# Editing a minibinder against mouse Testis-expressed protein 30

The target is Testis-expressed protein 30 from Mus musculus.

Target sequence: MSHTEVKLKIPFGNKLLDAVCLVPNKNIAYGIILTHGASGDMNLPHLMSLASHLASHGFFCLRFTCKGLNIVHRIKAYKAVLNYLKTSGEYKLAGVFLGGRSMGSRAAASVMCHTEPDDADDFVRGLICISYPLHHPKQQHKLRDEDLFRIKDPVLFVSGSADEMCEKNLLEKVAQKMQAPSKIHWIEKANHSMAVKGRSTNDVFKEINTQILFWIQEITEMDKK

Starting binder sequence: ETLEELLKEMEEDFDDFIESNIEYFRENEYSGKPEYTIDDFESDLDELLIERLDTLKDFLKSQ

The two are predicted to dock like this:
Amino acid sequence: MSHTEVKLKIPFGNKLLDAVCLVPNKNIAYGIILTHGASGDMNLPHLMSLASHLASHGFFCLRFTCKGLNIVHRIKAYKAVLNYLKTSGEYKLAGVFLGGRSMGSRAAASVMCHTEPDDADDFVRGLICISYPLHHPKQQHKLRDEDLFRIKDPVLFVSGSADEMCEKNLLEKVAQKMQAPSKIHWIEKANHSMAVKGRSTNDVFKEINTQILFWIQEITEMDKK
Amino acid sequence: ETLEELLKEMEEDFDDFIESNIEYFRENEYSGKPEYTIDDFESDLDELLIERLDTLKDFLKSQ
Repeated sequence: MSHTEVKLKIPFGNKLLDAVCLVPNKNIAYGIILTHGASGDMNLPHLMSLASHLASHGFFCLRFTCKGLNIVHRIKAYKAVLNYLKTSGEYKLAGVFLGGRSMGSRAAASVMCHTEPDDADDFVRGLICISYPLHHPKQQHKLRDEDLFRIKDPVLFVSGSADEMCEKNLLEKVAQKMQAPSKIHWIEKANHSMAVKGRSTNDVFKEINTQILFWIQEITEMDKK
Repeated sequence: ETLEELLKEMEEDFDDFIESNIEYFRENEYSGKPEYTIDDFESDLDELLIERLDTLKDFLKSQ
């Protein structure tokens, strides 16, 4: 295989967060942190599929579980995971992308915008939001966009065009106003869970994973050594 | 994955979320201006419900 799987526990207050790293067998320079949405855990099929896909292309991938935690606690947990990778020294990563699905992407976005400037933190290179839940289906006038406007590093949104929690026109308007470079890839007719009538789950995952890999490669290949 | 297994996972998700938030609100009962409000809780609970209903619908369509 092109990578090794490593299970670990990351300190989080008096508790331990379950995590799994996929470590490429080659020299590693960049990693990705991924977490699940409101439901499930780090072993959601798409998160596993995405992590495996990115690891096979030479990217370190960490997935972690924060099951049951509300958004405030998820943000704190995500920060603990990021700090673990930043201070570990074991993998000598030049940088990481923050990512997640649904509520996990909300947590990642908040971590992104609250990174302290005095850390001179070039370590975080971008944000990946899968099915970003911009609004409640019944309250499209209340957008979860405040943190997005504070982000300065590149952002990729991968969202379903039929996602009831993220109207296409509303996300496009938000992205237009963001100071961060942003890109949106729409999965045609996908709902919040990335289900598309007439397409297999694996077919949709392949499209999403391909777009994420391409975007990460564009950013990391623009870096000068 | 069977329907019974899926329903069990859904129950666990809701139980874990509710228990965690009961603890949060108890610890912050005296806070005055908590970071996480009842409205935030409702919004996050709805997000969980939507995700699990989508999963259930997909399972039923695959029968």

Every structure and outcome here comes from computational prediction, and none has been measured in an experiment.

## Variant 1: E9->K, E47->D and D54->V

Assuming the binder acquires E9->K, E47->D and D54->V, the complex is predicted to be far more stable. In the binder's second helix, the shorter D47 keeps the salt bridges to target R106 and R144 but gives up hydrogen bonds to target S102 and M103. V54 cannot make the old hydrogen bond to target S193, and binder D58 takes over that partner. Position 9, in the first helix, has no lasting contact either way.

These contacts do not explain so large a gain, and no single edit can be credited. All three carry forward into the parent sequence, the best design so far.

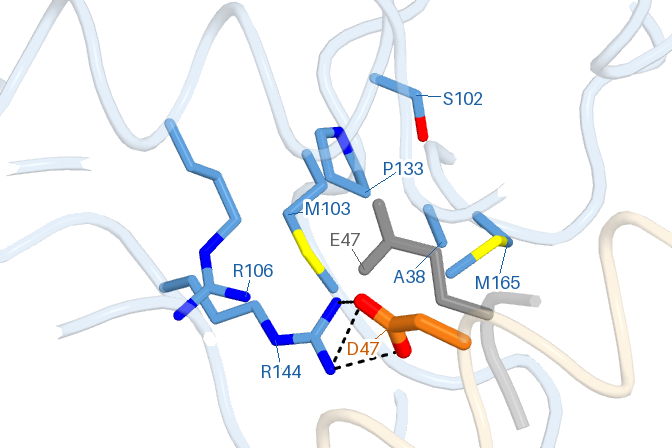
E47->D near target S102, M103, R106 and R144, with the old side chain gray, the new one orange and target residues blue. Here and below, any dashes link polar atoms that lie close in one sampled model; the text follows the consensus of the predictions, so the two can differ.

## Variant 2: D16->A and I50->Y

The complex formed with the binder bearing D16->A and I50->Y is predicted to be tighter than with the parent sequence. In the second helix, I50 lies against target H136, P137 and M165. Tyrosine keeps the latter two, reaches target H192 and hydrogen-bonds to target E164, so a broad ring with a polar tip plausibly suits this patch.

In the first helix, A16 still touches target K67, while the salt bridge passes to binder D13. Both edits are kept.

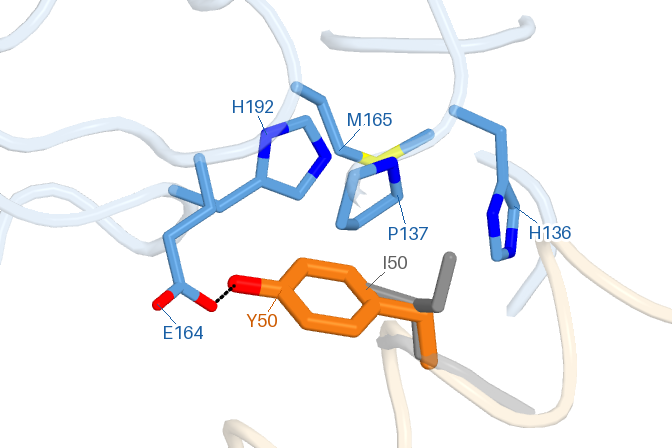
I50->Y among target H136, P137, E164, M165 and H192.

## Variant 3: E27->K and S43->D

For E27->K and S43->D, predicted binding is about unchanged from the parent sequence. In the second helix, D43 turns a hydrogen bond with target R144 into a salt bridge, while K27 only grazes target N14. Small losses elsewhere, including the contact between binder S20 and target L69, may offset the new charge pair. Neither edit is kept.

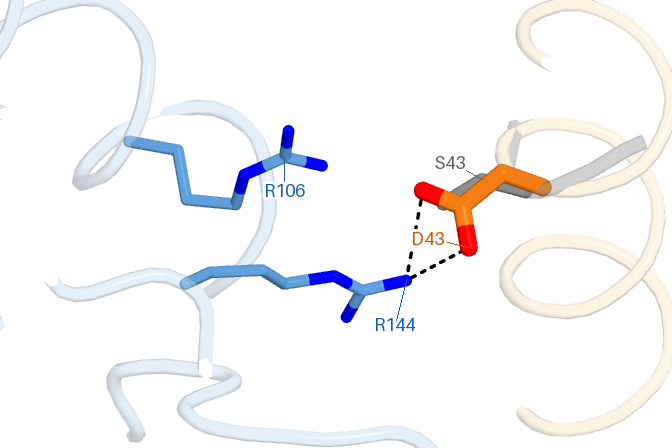
S43->D beside target R106 and R144.

## Variant 4: E12->S, I22->G and T55->E

If the binder takes on E12->S, I22->G and T55->E, the modelled complex is less stable. S12 hydrogen-bonds to target K67, which E12 hardly reaches, but binder S20 loses its hold on target G68 and L69.

Positions 22 and 55 make no regular target contact before or after. Glycine may loosen the first helix, although this variant does not isolate that effect. The parent sequence stands.

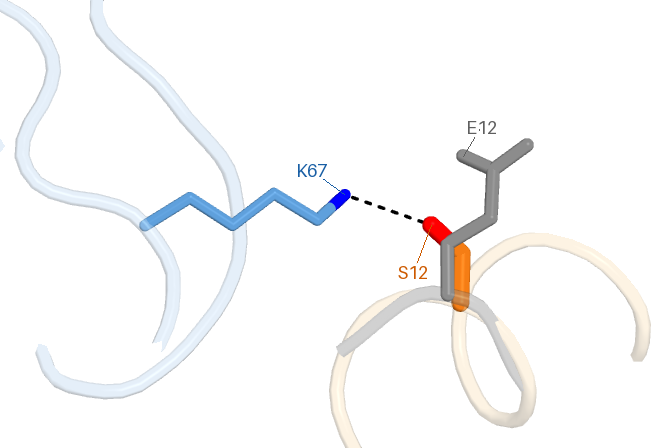
E12->S next to target K67.

## Variant 5: S43->D and T55->E

A binder bearing S43->D and T55->E is expected to form a slightly looser complex than the parent sequence does. D43 pairs with target R144 and adds hydrogen bonding to target H136, while E55 stays out of the interface. Meanwhile, binder E51 loses its salt bridge to target R101, and binder S20 again lets go of the target loop. Those losses may outweigh the local gain, and both edits are dropped.

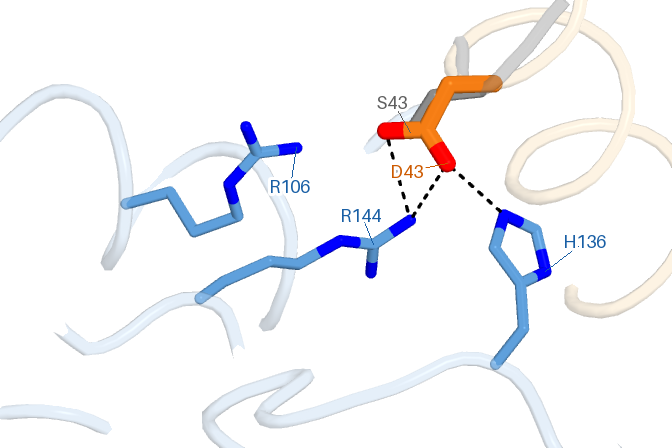
S43->D with target R106, H136 and R144.

## Variant 6: F17->H, E23->T and D46->H

With F17->H, E23->T and D46->H, predicted binding weakens. In the first helix, the smaller, more polar H17 scarcely meets target G68, where phenylalanine rests, and neutral T23 cannot keep the salt bridge to target K15. In the second helix, H46 touches target H136 just as aspartate does.

The hydrogen bond from binder N21 to target N70 also goes, as does the pairing of binder E51 with target R101. The cost may be shared among these changes, and nothing carries forward.

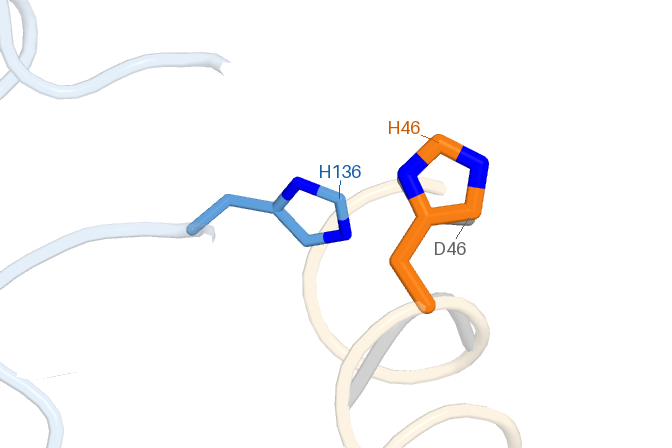
D46->H beside target H136.

## Variant 7: R52->A and D58->S

Should the binder acquire R52->A and D58->S, the complex is computed to be less stable. Both edits shorten side chains in the second helix. Alanine loses arginine's contact with target S39, and serine only brushes target N191 and S193, where D58 makes hydrogen bonds. A carboxylate probably reaches these polar partners better, though either edit could be responsible. The parent sequence is retained.

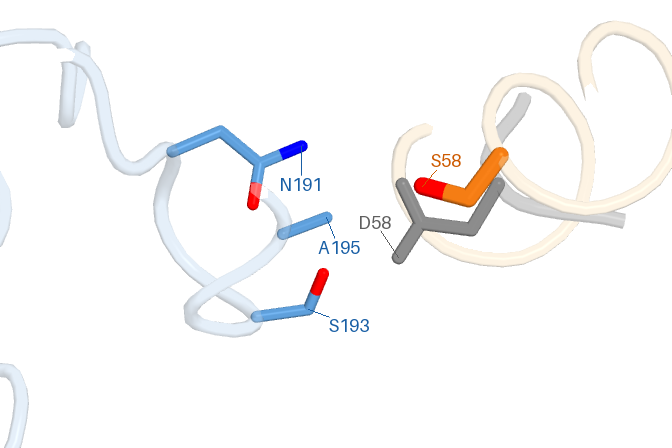
D58->S near target N191, S193 and A195.

## Variant 8: E12->S and S43->D

The complex carrying binder edits E12->S and S43->D is predicted to be slightly looser than with the parent sequence. S12 again hydrogen-bonds to target K67, and D43 again forms a salt bridge with target R144. Binder R52 slips away from target S39, but the contacts mostly look favorable and do not explain the dip. Neither edit is adopted.

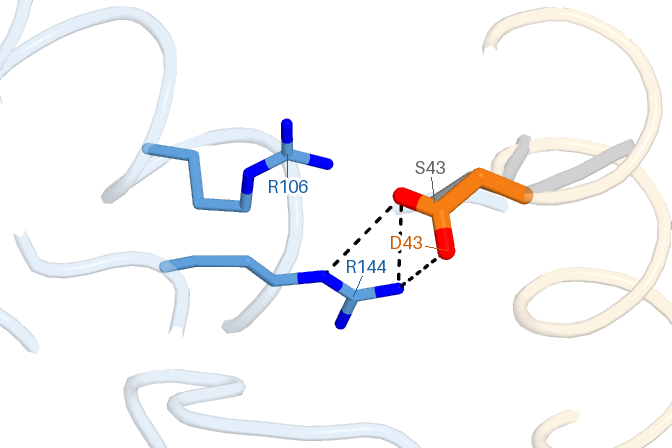
S43->D near target R106 and R144.

## Variant 9: Y36->V and D46->I

For Y36->V and D46->I, the prediction is weaker binding than with the parent sequence. Y36, in the loop between the binder's helices, spans target N70, I71 and V72. The smaller valine misses I71, and neighboring binder E35 loses target V72.

I46 preserves the contact with target H136 but replaces a charged group with a greasy one. Either the reduced coverage or the lost charge could matter, and both edits are discarded.

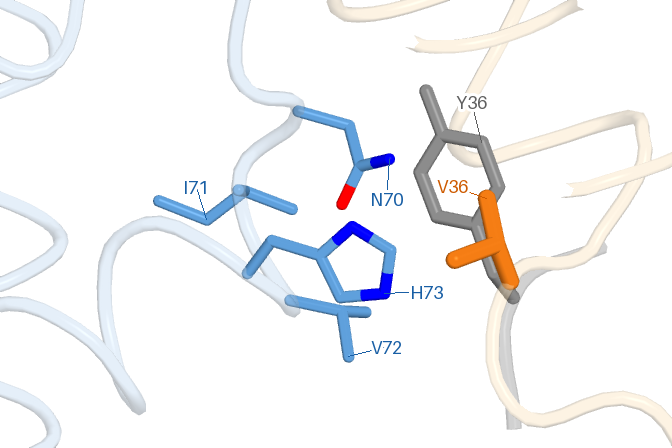
Y36->V against target N70, I71, V72 and H73.

## Variant 10: S20->F and S43->D

Assuming the binder acquires S20->F and S43->D, the modelled complex is slightly more stable. In the first helix, F20 trades serine's hydrogen bond to the backbone of target G68 for a wider footprint across target L69, N70 and H73. Binder F17 now reaches N70 too, and D43 bridges both target R106 and R144.

Since S43->D brings no gain in its earlier pairings, the aromatic ring is the likelier contributor, but it is not tested alone. Both edits join the parent sequence.

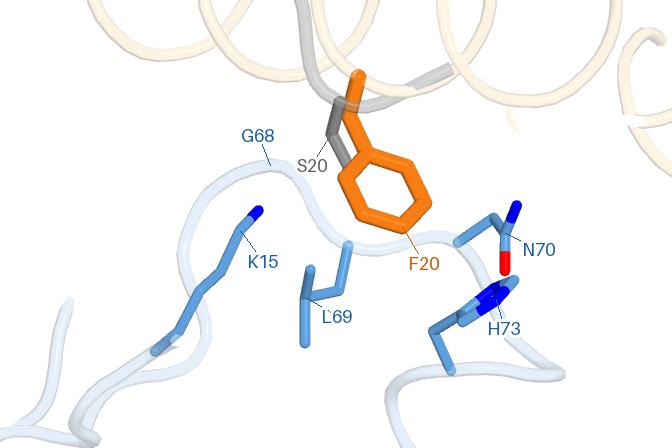
S20->F beside target G68, L69, N70 and H73.

## Variant 11: R26->E and S31->P

The binder bearing R26->E and S31->P is expected to hold the target slightly more loosely than the parent sequence does. Neither position, in the first helix and loop respectively, has a stable target contact before or after. Binder E51 loses contacts with target S39 and H192, which may reflect an indirect shift in how the binder sits. The edits are left behind.

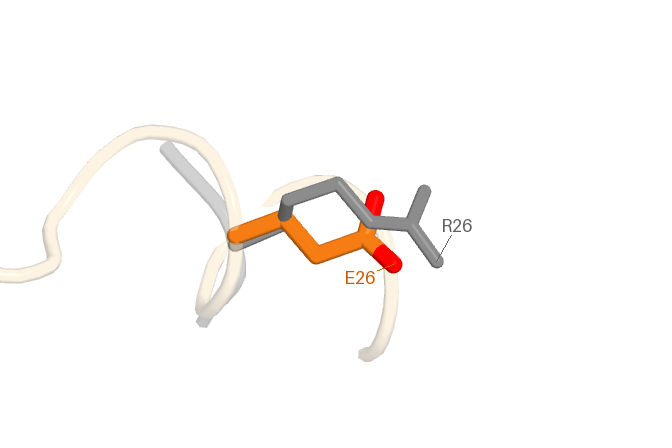
R26->E, with no target residue near enough to draw.

## Variant 12: D13->L and D44->Y

With D13->L and D44->Y, predicted binding is far weaker. In the first helix, D13 touches target S39, hydrogen-bonds to the backbone of target G40 and pairs with target K67. Nonpolar leucine does none of this.

In the second helix, Y44 exchanges aspartate's hold on target I71 for contacts with target A38, G68, L69, N70 and R74. Binder F17 and N21 lose N70, perhaps displaced by the bulky ring. The new contacts apparently cannot make up for the lost ones, and the parent sequence stays.

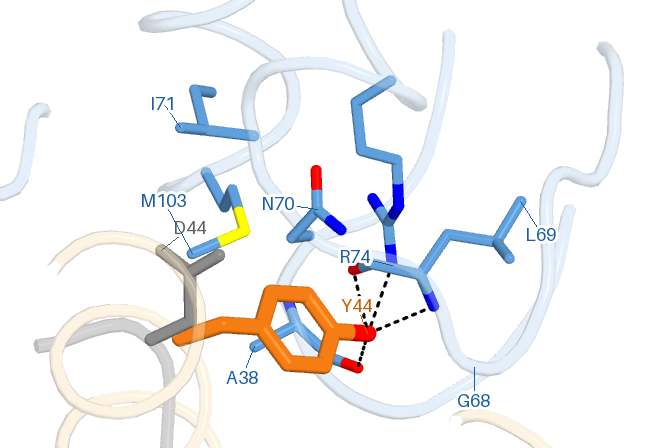
D44->Y among target A38, L69, N70, I71, R74 and M103.

## Variant 13: Y36->V and V54->D

If the binder takes on Y36->V and V54->D, the complex is predicted to be about as stable as before. V36 again misses target I71, while the restored D54 hydrogen-bonds to the backbone of target H192. The edits may cancel, or both may be mild, which cautions against blaming V36 alone for variant 9 or crediting V54 alone for variant 1. Neither is kept.

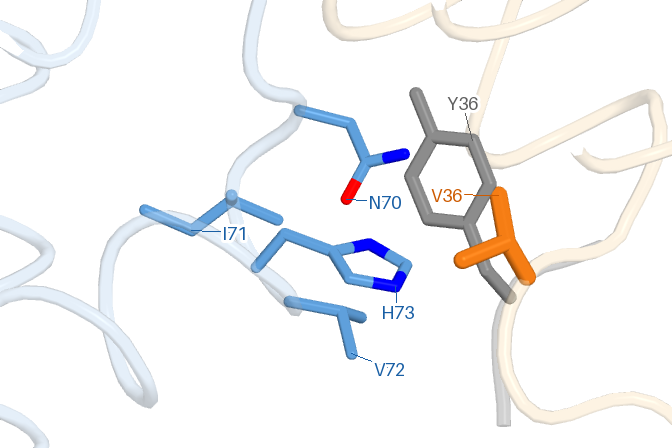
Y36->V near target N70, I71, V72 and H73.

## Variant 14: F20->D and D47->I

The complex formed with the binder bearing F20->D and D47->I is predicted to be far looser than with the parent sequence. D20 only skims target K67, G68 and L69, giving up the ring's broad contact. I47 lies against target P133, R144 and M165 but cannot form a salt bridge with the arginine.

Binder D13 also loses target S39, G40 and K67. Both edits plausibly put unsuitable chemistry at their sites, and neither carries forward.

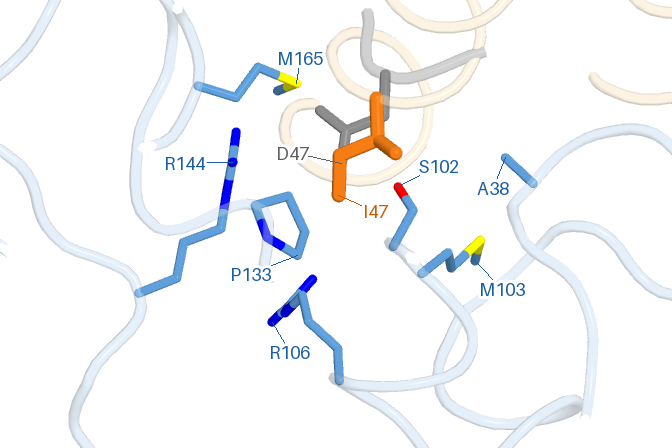
D47->I among target M103, R106, P133, R144 and M165.

## The final design and what this target wants

The best design is variant 10, predicted to bind far better than the start, with a confidently modelled interface. It carries E9->K, D16->A, S20->F, S43->D, E47->D, I50->Y and D54->V.

Final binder sequence: ETLEELLKKMEEDFDAFIEFNIEYFRENEYSGKPEYTIDDFEDDLDDLLYERLVTLKDFLKSQ

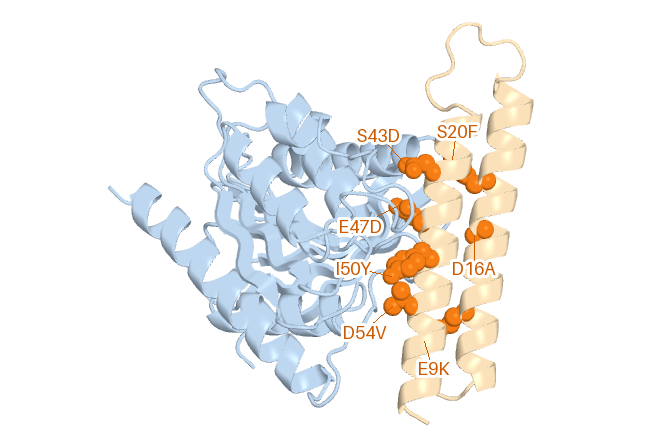
The whole final complex, with the target pale blue, the binder pale orange and side chains that differ from the start as orange spheres.

The predictions favor acidic binder residues facing the target's basic and polar groups: D13 at target K67 and G40, D47 at target R144, E51 at target R101, S39 and S102, and D58 at target N191 and S193. Binder D43 also pairs with the target's arginines, though it shows no consistent benefit.

They also favor aromatic rings in particular places. Binder F17, F20, Y24 and Y36 cover the target stretch from G68 to H73, while binder Y50 lies across target P137, M165 and H192 and hydrogen-bonds to target E164.

Because the edits come in groups, the warnings are inferences. The largest predicted losses accompany hydrophobic or bulky replacements for binder D13, D44 and D47, and an acid in place of F20. Replacing D46, trimming R52 and D58, and putting glycine in the first helix also look unfavorable. Extra contacts alone do not ensure a better prediction, so each edit is best weighed against what it disturbs elsewhere.